# Side chains at a minibinder interface with an archaeal GTP-binding protein

The target was a GTP-binding protein from Archaea.

Target sequence: MEKVNGKAVKPLTVPIRYVKPGGMRIYVPKILVTGPYHAGKTTVVHALSTRAVSVQRRGTTTALDFGHLDYKGFHADLFGTIGQERFDPILEQLGGETLGVILVVDSTDPSSFPRAIEMLHKAKVYGLPIVVFANKQDLPGAIPPEKVRELMNLPEDVPVVGTVATKKINIREGVEELLKLIFKGVGGKG

Starting binder: QLSPLEFLMVLLHFMARYGAEAGIEFFDKYKKDLDDEEFDFYAELMMDFFGDDEEAKEKLEEVINN

All structures and effects on binding were computed, and none was measured.

## Helix 1 and the target's strands

The variant with leucine in place of His13 and serine in place of Arg17 was predicted to bind far more weakly than the starting binder. His13 had hydrogen-bonded to target Asp77 and touched Val28, while Arg17 had lain against target His68 and His75, hydrogen-bonding to the latter. No reliable pose emerged, perhaps because leucine lacks a polar group and serine lacks reach. The starting binder remained the current lead.

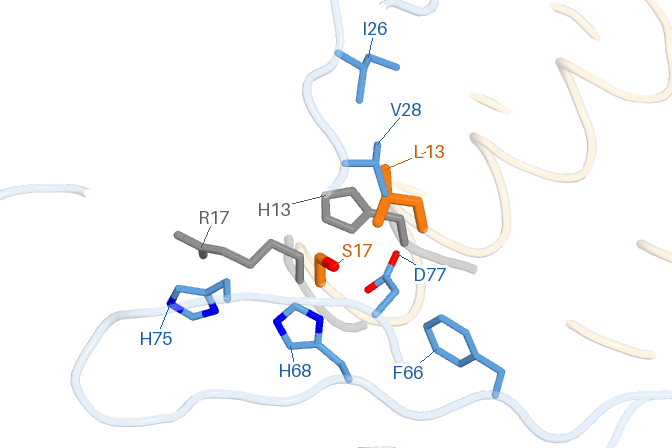
Leu13 and Ser17, laid onto the earlier pose near target His68, His75 and Asp77, with old side chains gray, new ones orange and target residues blue. Here and below, any dashes link polar atoms that lie close in one sampled model; the discussion ignores those that don't recur across predictions.

Against the target, the variant with aspartate in place of Val10 and valine in place of Ala16 performed better in the prediction. Position 10 traded a nonpolar contact with target Val19 for a salt bridge to Arg25. The bulkier Val16 kept target Phe66 and touched Arg51 instead of His68. As the pose shifted, binder Glu6 also paired with target Lys20, though binder Glu37 lost its bridge to Arg57. Charge pairing, fuller packing or both may have helped. This variant became the current lead.

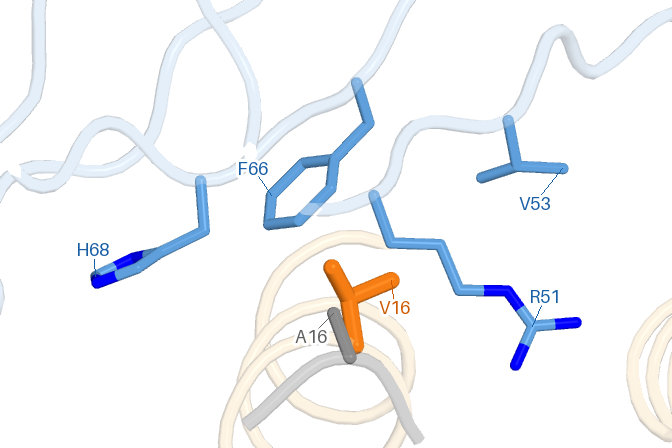
Valine in place of Ala16, with target Arg51, Val53, Phe66 and His68.

## The start of helix 1 and the target's N-terminal loop

Tyrosine in place of Glu6, with asparagine in place of Tyr42, was expected to raise affinity. Position 6 gave up target Lys20 and Arg25, and its new ring settled against target Arg17, Tyr18 and Gln93. The pose moved again, bringing binder Phe7 onto target Tyr18 and letting Asp10 hydrogen-bond to the backbone of target Ile16. Tyr42 had only grazed target Arg57, and Asn42 made no lasting contact. The contacts pointed to Tyr6, though it was not tested alone. Both mutations were carried forward in the current lead.

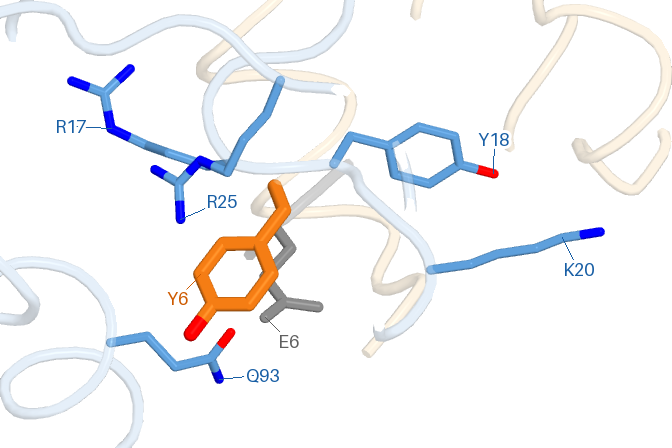
Tyrosine in place of Glu6, with target Arg17, Tyr18, Lys20, Arg25 and Gln93.

Relative to the current lead, aspartate in place of Tyr6 with glutamine in place of Glu25 seemed, in the model, to strongly disfavor complex formation. Asp6 merely brushed target Gln93, and Gln25 lost the hydrogen bond to target Thr13. Binder Leu2 and Phe7 also left target Tyr18, suggesting that a short carboxylate could not hold the loop as the ring had. Neither mutation was kept.

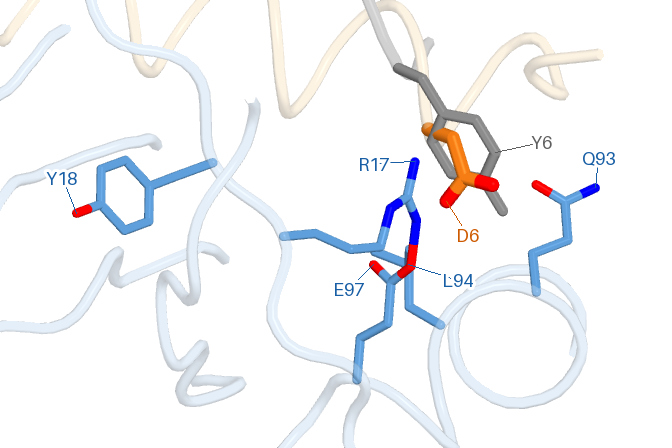
Aspartate in place of Tyr6, with target Arg17, Tyr18 and Gln93.

## Helix 3 beside target Val55 and Arg57

Tyrosine in place of Phe41 and phenylalanine in place of Leu45 appeared to impair predicted binding severely. Locally, both gained partners: Tyr41 kept target Arg57, reached Thr60 and hydrogen-bonded to the Arg58 backbone, while Phe45 touched target Val53 as well as Val55. However, the binder shifted, and Leu2, Phe7 and Asp10 lost contacts with the target's N-terminal loop. Extra bulk on helix 3 may have displaced helix 1, and the pair was dropped.

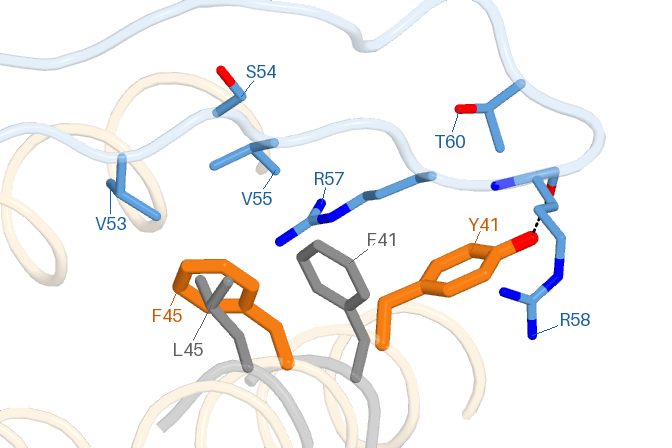
Tyr41 and Phe45 in the binder, with target Val53, Val55, Arg57, Arg58 and Thr60.

## The end of helix 1 near target His68

The variant with lysine in place of Val16 and serine in place of Arg17 bound much worse, according to the calculation, and had no dependable pose. Val16 had sat against target Arg51 and Phe66, where lysine would bring a positive charge close to another. Serine could not have reproduced the salt bridge that binder Arg17 now made with target Glu2. The current lead stood.

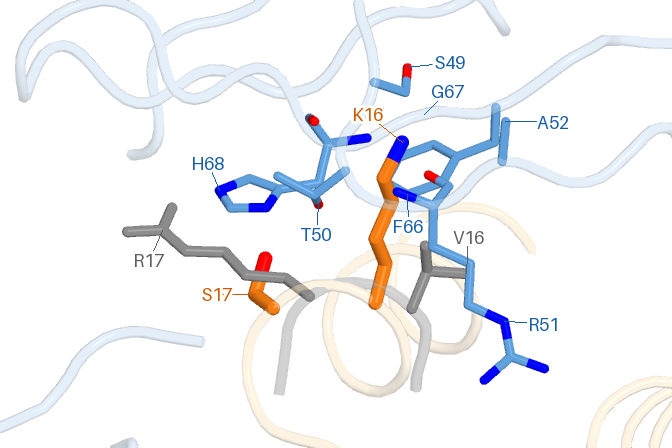
Lys16 and Ser17, laid onto the earlier pose near target Arg51, Phe66 and His68.

Phenylalanine in place of Arg17 with proline in place of Glu25 gave a variant predicted to show far weaker binding, again without a trustworthy pose. A ring might pack against target His68 and His75, but could not pair with Glu2. Proline removed the side chain that bonded to target Thr13 and may have distorted helix 2. Both mutations were discarded.

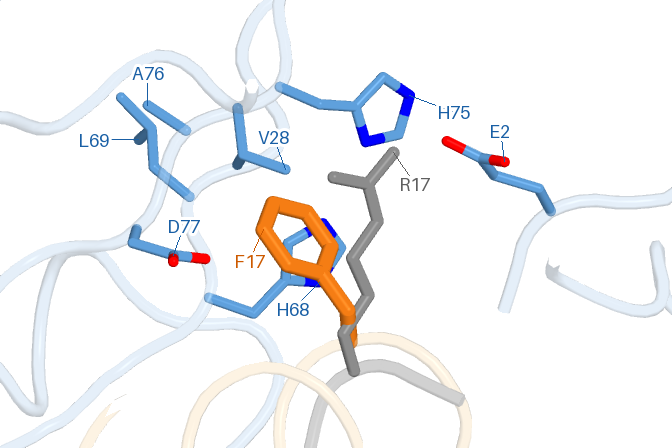
Phenylalanine in place of Arg17, laid onto the earlier pose near target Glu2, His68 and His75.

## Along the target loop from Pro11 to Tyr18

Against the target, the variant with threonine in place of Ser3 and asparagine in place of Phe14 performed much worse in the model. Ser3 had been marginal, but Phe14 had nestled against target Pro11, Leu12, Thr13, Val14 and Ile16. Neither replacement held a contact, and binder Tyr6 and Phe7 slipped off target Tyr18. A small amide was probably a poor match for this largely nonpolar stretch. The current lead was retained.

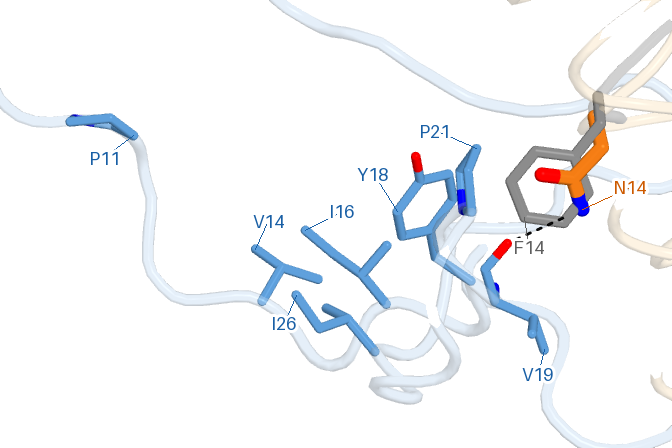
Asparagine in place of Phe14, with target Pro11, Val14, Ile16 and Tyr18.

Aspartate in place of His13 with histidine in place of Phe14 was expected to lower affinity sharply, and the complex could not be modelled with confidence. Aspartate would face the like charge of target Asp77, to which His13 had hydrogen-bonded. Histidine preserved a ring at position 14, but a smaller and more polar one. Neither was adopted.

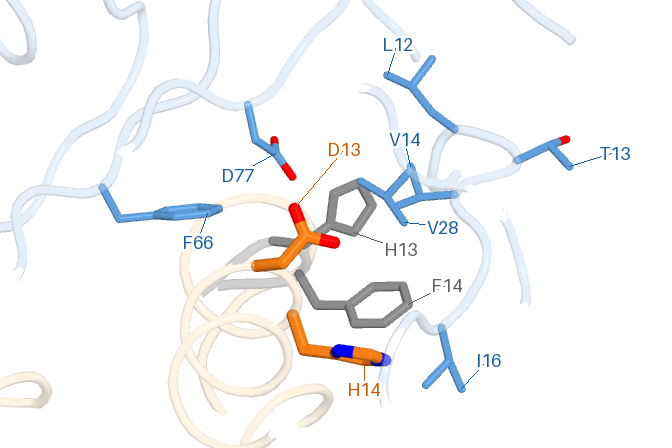
Asp13 and His14 in the binder, with target Val14, Ile16, Val28 and Asp77.

Relative to the current lead, leucine in place of Phe7 with isoleucine in place of Phe26 seemed to weigh heavily against the predicted complex. Phe7 had rested on target Tyr18, whereas Phe26 had scarcely reached target Pro15 and Tyr18. With no reliable pose, these modest contacts did not fully explain the drop, and the binder's own packing may have suffered. Both phenylalanines stayed.

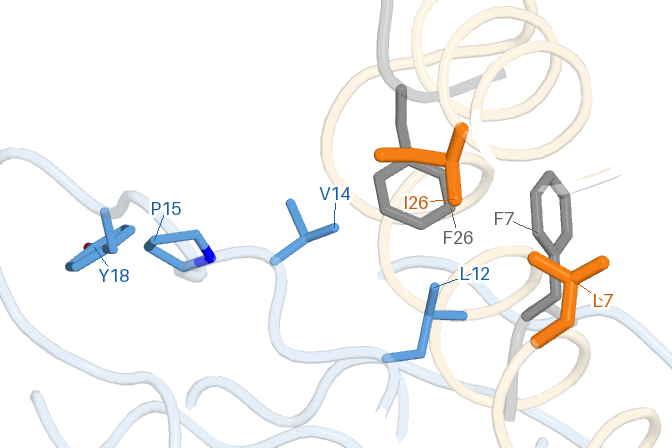
Leu7 and Ile26 in the binder, with target Leu12, Val14, Pro15 and Tyr18.

## Beside the target helix at Ile90 and Gln93

Tyrosine in place of Leu5 with glutamate in place of Tyr6 appeared to do great harm to computed binding. Leu5 had touched target Ile90 and Gln93, but Tyr5 kept only Gln93. The restored Glu6 barely reached Gln93 and did not recover its earlier salt bridge. As with Asp6, binder Leu2 and Phe7 came away from target Tyr18. The variant was set aside.

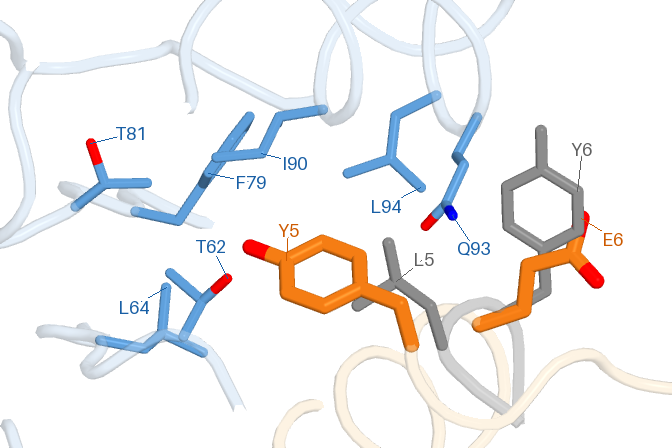
Tyr5 and Glu6 in the binder, with target Phe79, Ile90, Gln93 and Leu94.

The variant with tyrosine in place of Leu5 and leucine in place of Phe7 was modelled as binding much worse, with no credible pose. Although Tyr6 remained, its neighbors' contacts with target Ile90 and Tyr18 were both put at risk. Each mutation had already appeared in another poorly performing pair, so neither could be singled out. The current lead was unchanged.

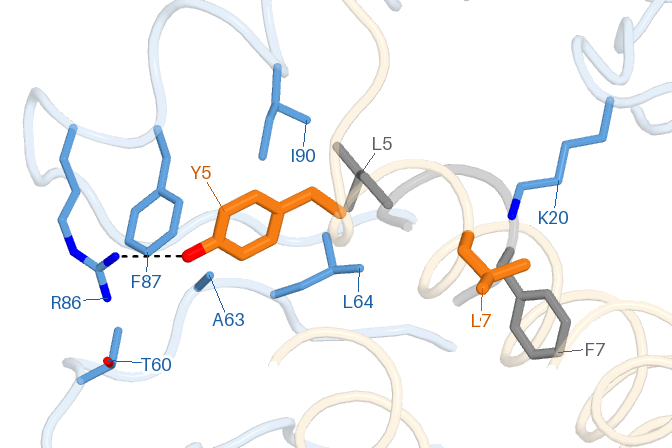
Tyr5 and Leu7 in the binder, with target Leu64, Phe87 and Ile90.

## The central strands and the adjoining loop

The variant with tryptophan in place of His13 and glutamate in place of Phe49 was predicted to show much weaker binding, and its pose was uncertain. Tryptophan can donate a hydrogen bond, but may have been too large for the space among target Ile16, Val28 and Asp77. Glu49 might have paired with target Arg51, yet it removed the ring lying against that residue and Val53. Neither mutation was retained.

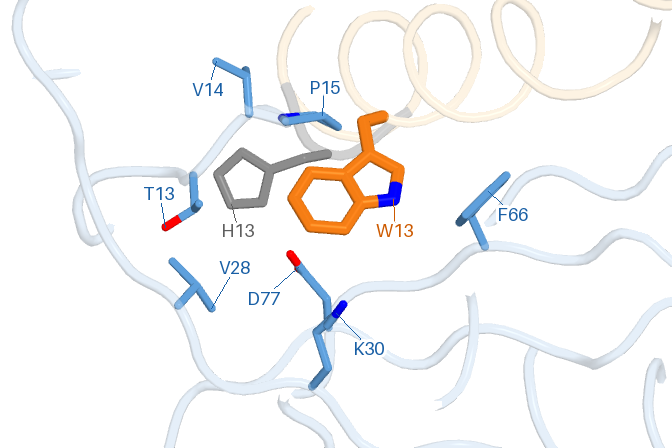
Tryptophan in place of His13, with target Val28, Lys30, Phe66 and Asp77.

Against the target, aspartate in place of Met9 with serine in place of Arg17 performed far worse in the calculation, yielding no convincing pose. Met9 had packed against target Arg17 and Phe79, and burying a carboxylate beside that ring would probably be costly. Ser17 again removed the side chain that reached target Glu2, His68 and His75. The current lead stayed.

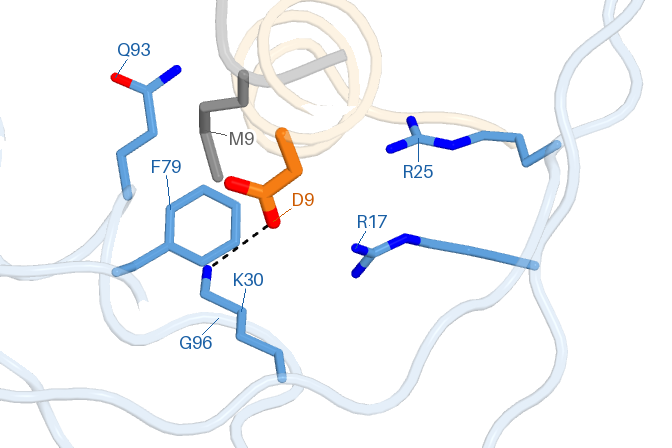
Aspartate in place of Met9, with target Arg17, Lys30 and Phe79.

Isoleucine in place of Phe14 with phenylalanine in place of Asp33 was expected to reduce affinity greatly. Ile14 touched only target Tyr18, abandoning the stretch from Pro11 to Ile16. Phe33 met target Pro15 but lost the hydrogen bond from Asp33 to target Tyr18. Hydrophobicity alone apparently did not preserve the fit, and the pair was dropped.

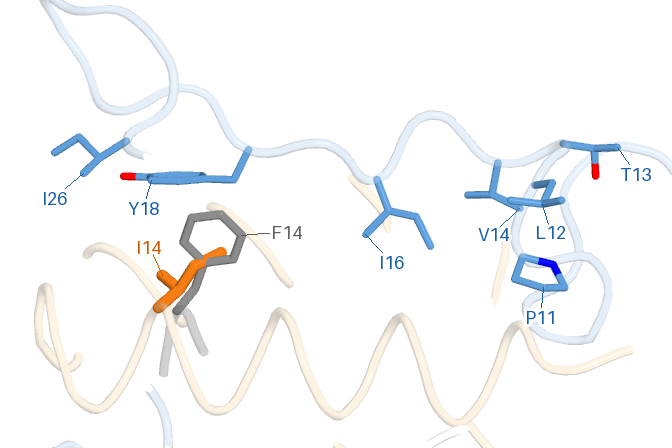
Isoleucine in place of Phe14, with target Pro11, Leu12, Thr13, Val14, Ile16 and Tyr18.

## The interface as a whole

The best design carried Tyr6, Asp10, Val16 and Asn42. Its interface was modelled confidently, and its predicted binding far exceeded that of the starting binder.

Final binder: QLSPLYFLMDLLHFMVRYGAEAGIEFFDKYKKDLDDEEFDFNAELMMDFFGDDEEAKEKLEEVINN

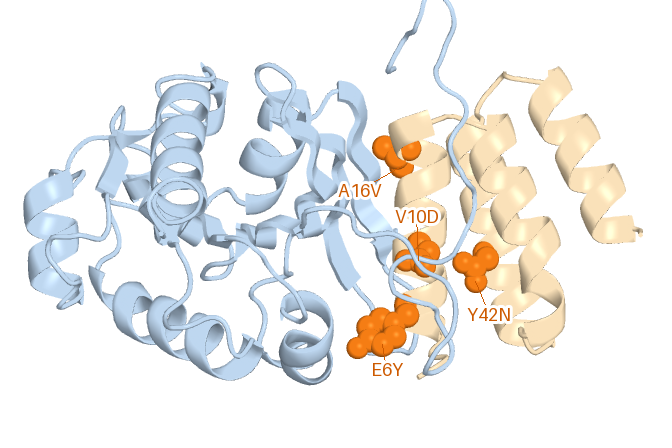
The final complex, with the target pale blue, the binder pale orange and side chains that differ from the start as orange spheres.

Because mutations came in pairs, preferences at single positions remained inferences. Along the target's N-terminal loop, the predictions favored aromatic rings at binder positions 6, 7 and 14. They also favored Asp10, which in the final design bonded to the backbone of target residues 16 to 18 and paired with target Arg17. Binder Glu25 and Asp33 added hydrogen bonds to target Thr13 and Tyr18.

Over the target's strands and helix, the predictions favored nonpolar Leu5, Met9 and Val16 in the binder, histidine at 13 facing target Asp77, and a long cation at 17 reaching target Glu2. On helix 3, they favored keeping Phe41, Leu45 and Phe49 against the target stretch from Arg51 to Arg57.

They argued against acids at binder positions 6, 9, 13 and 49, lysine at 16, serine or phenylalanine at 17, smaller side chains at 7 and 14, and added bulk at 5, 13, 41 and 45, especially where a local gain cost contacts with the target's N-terminal loop.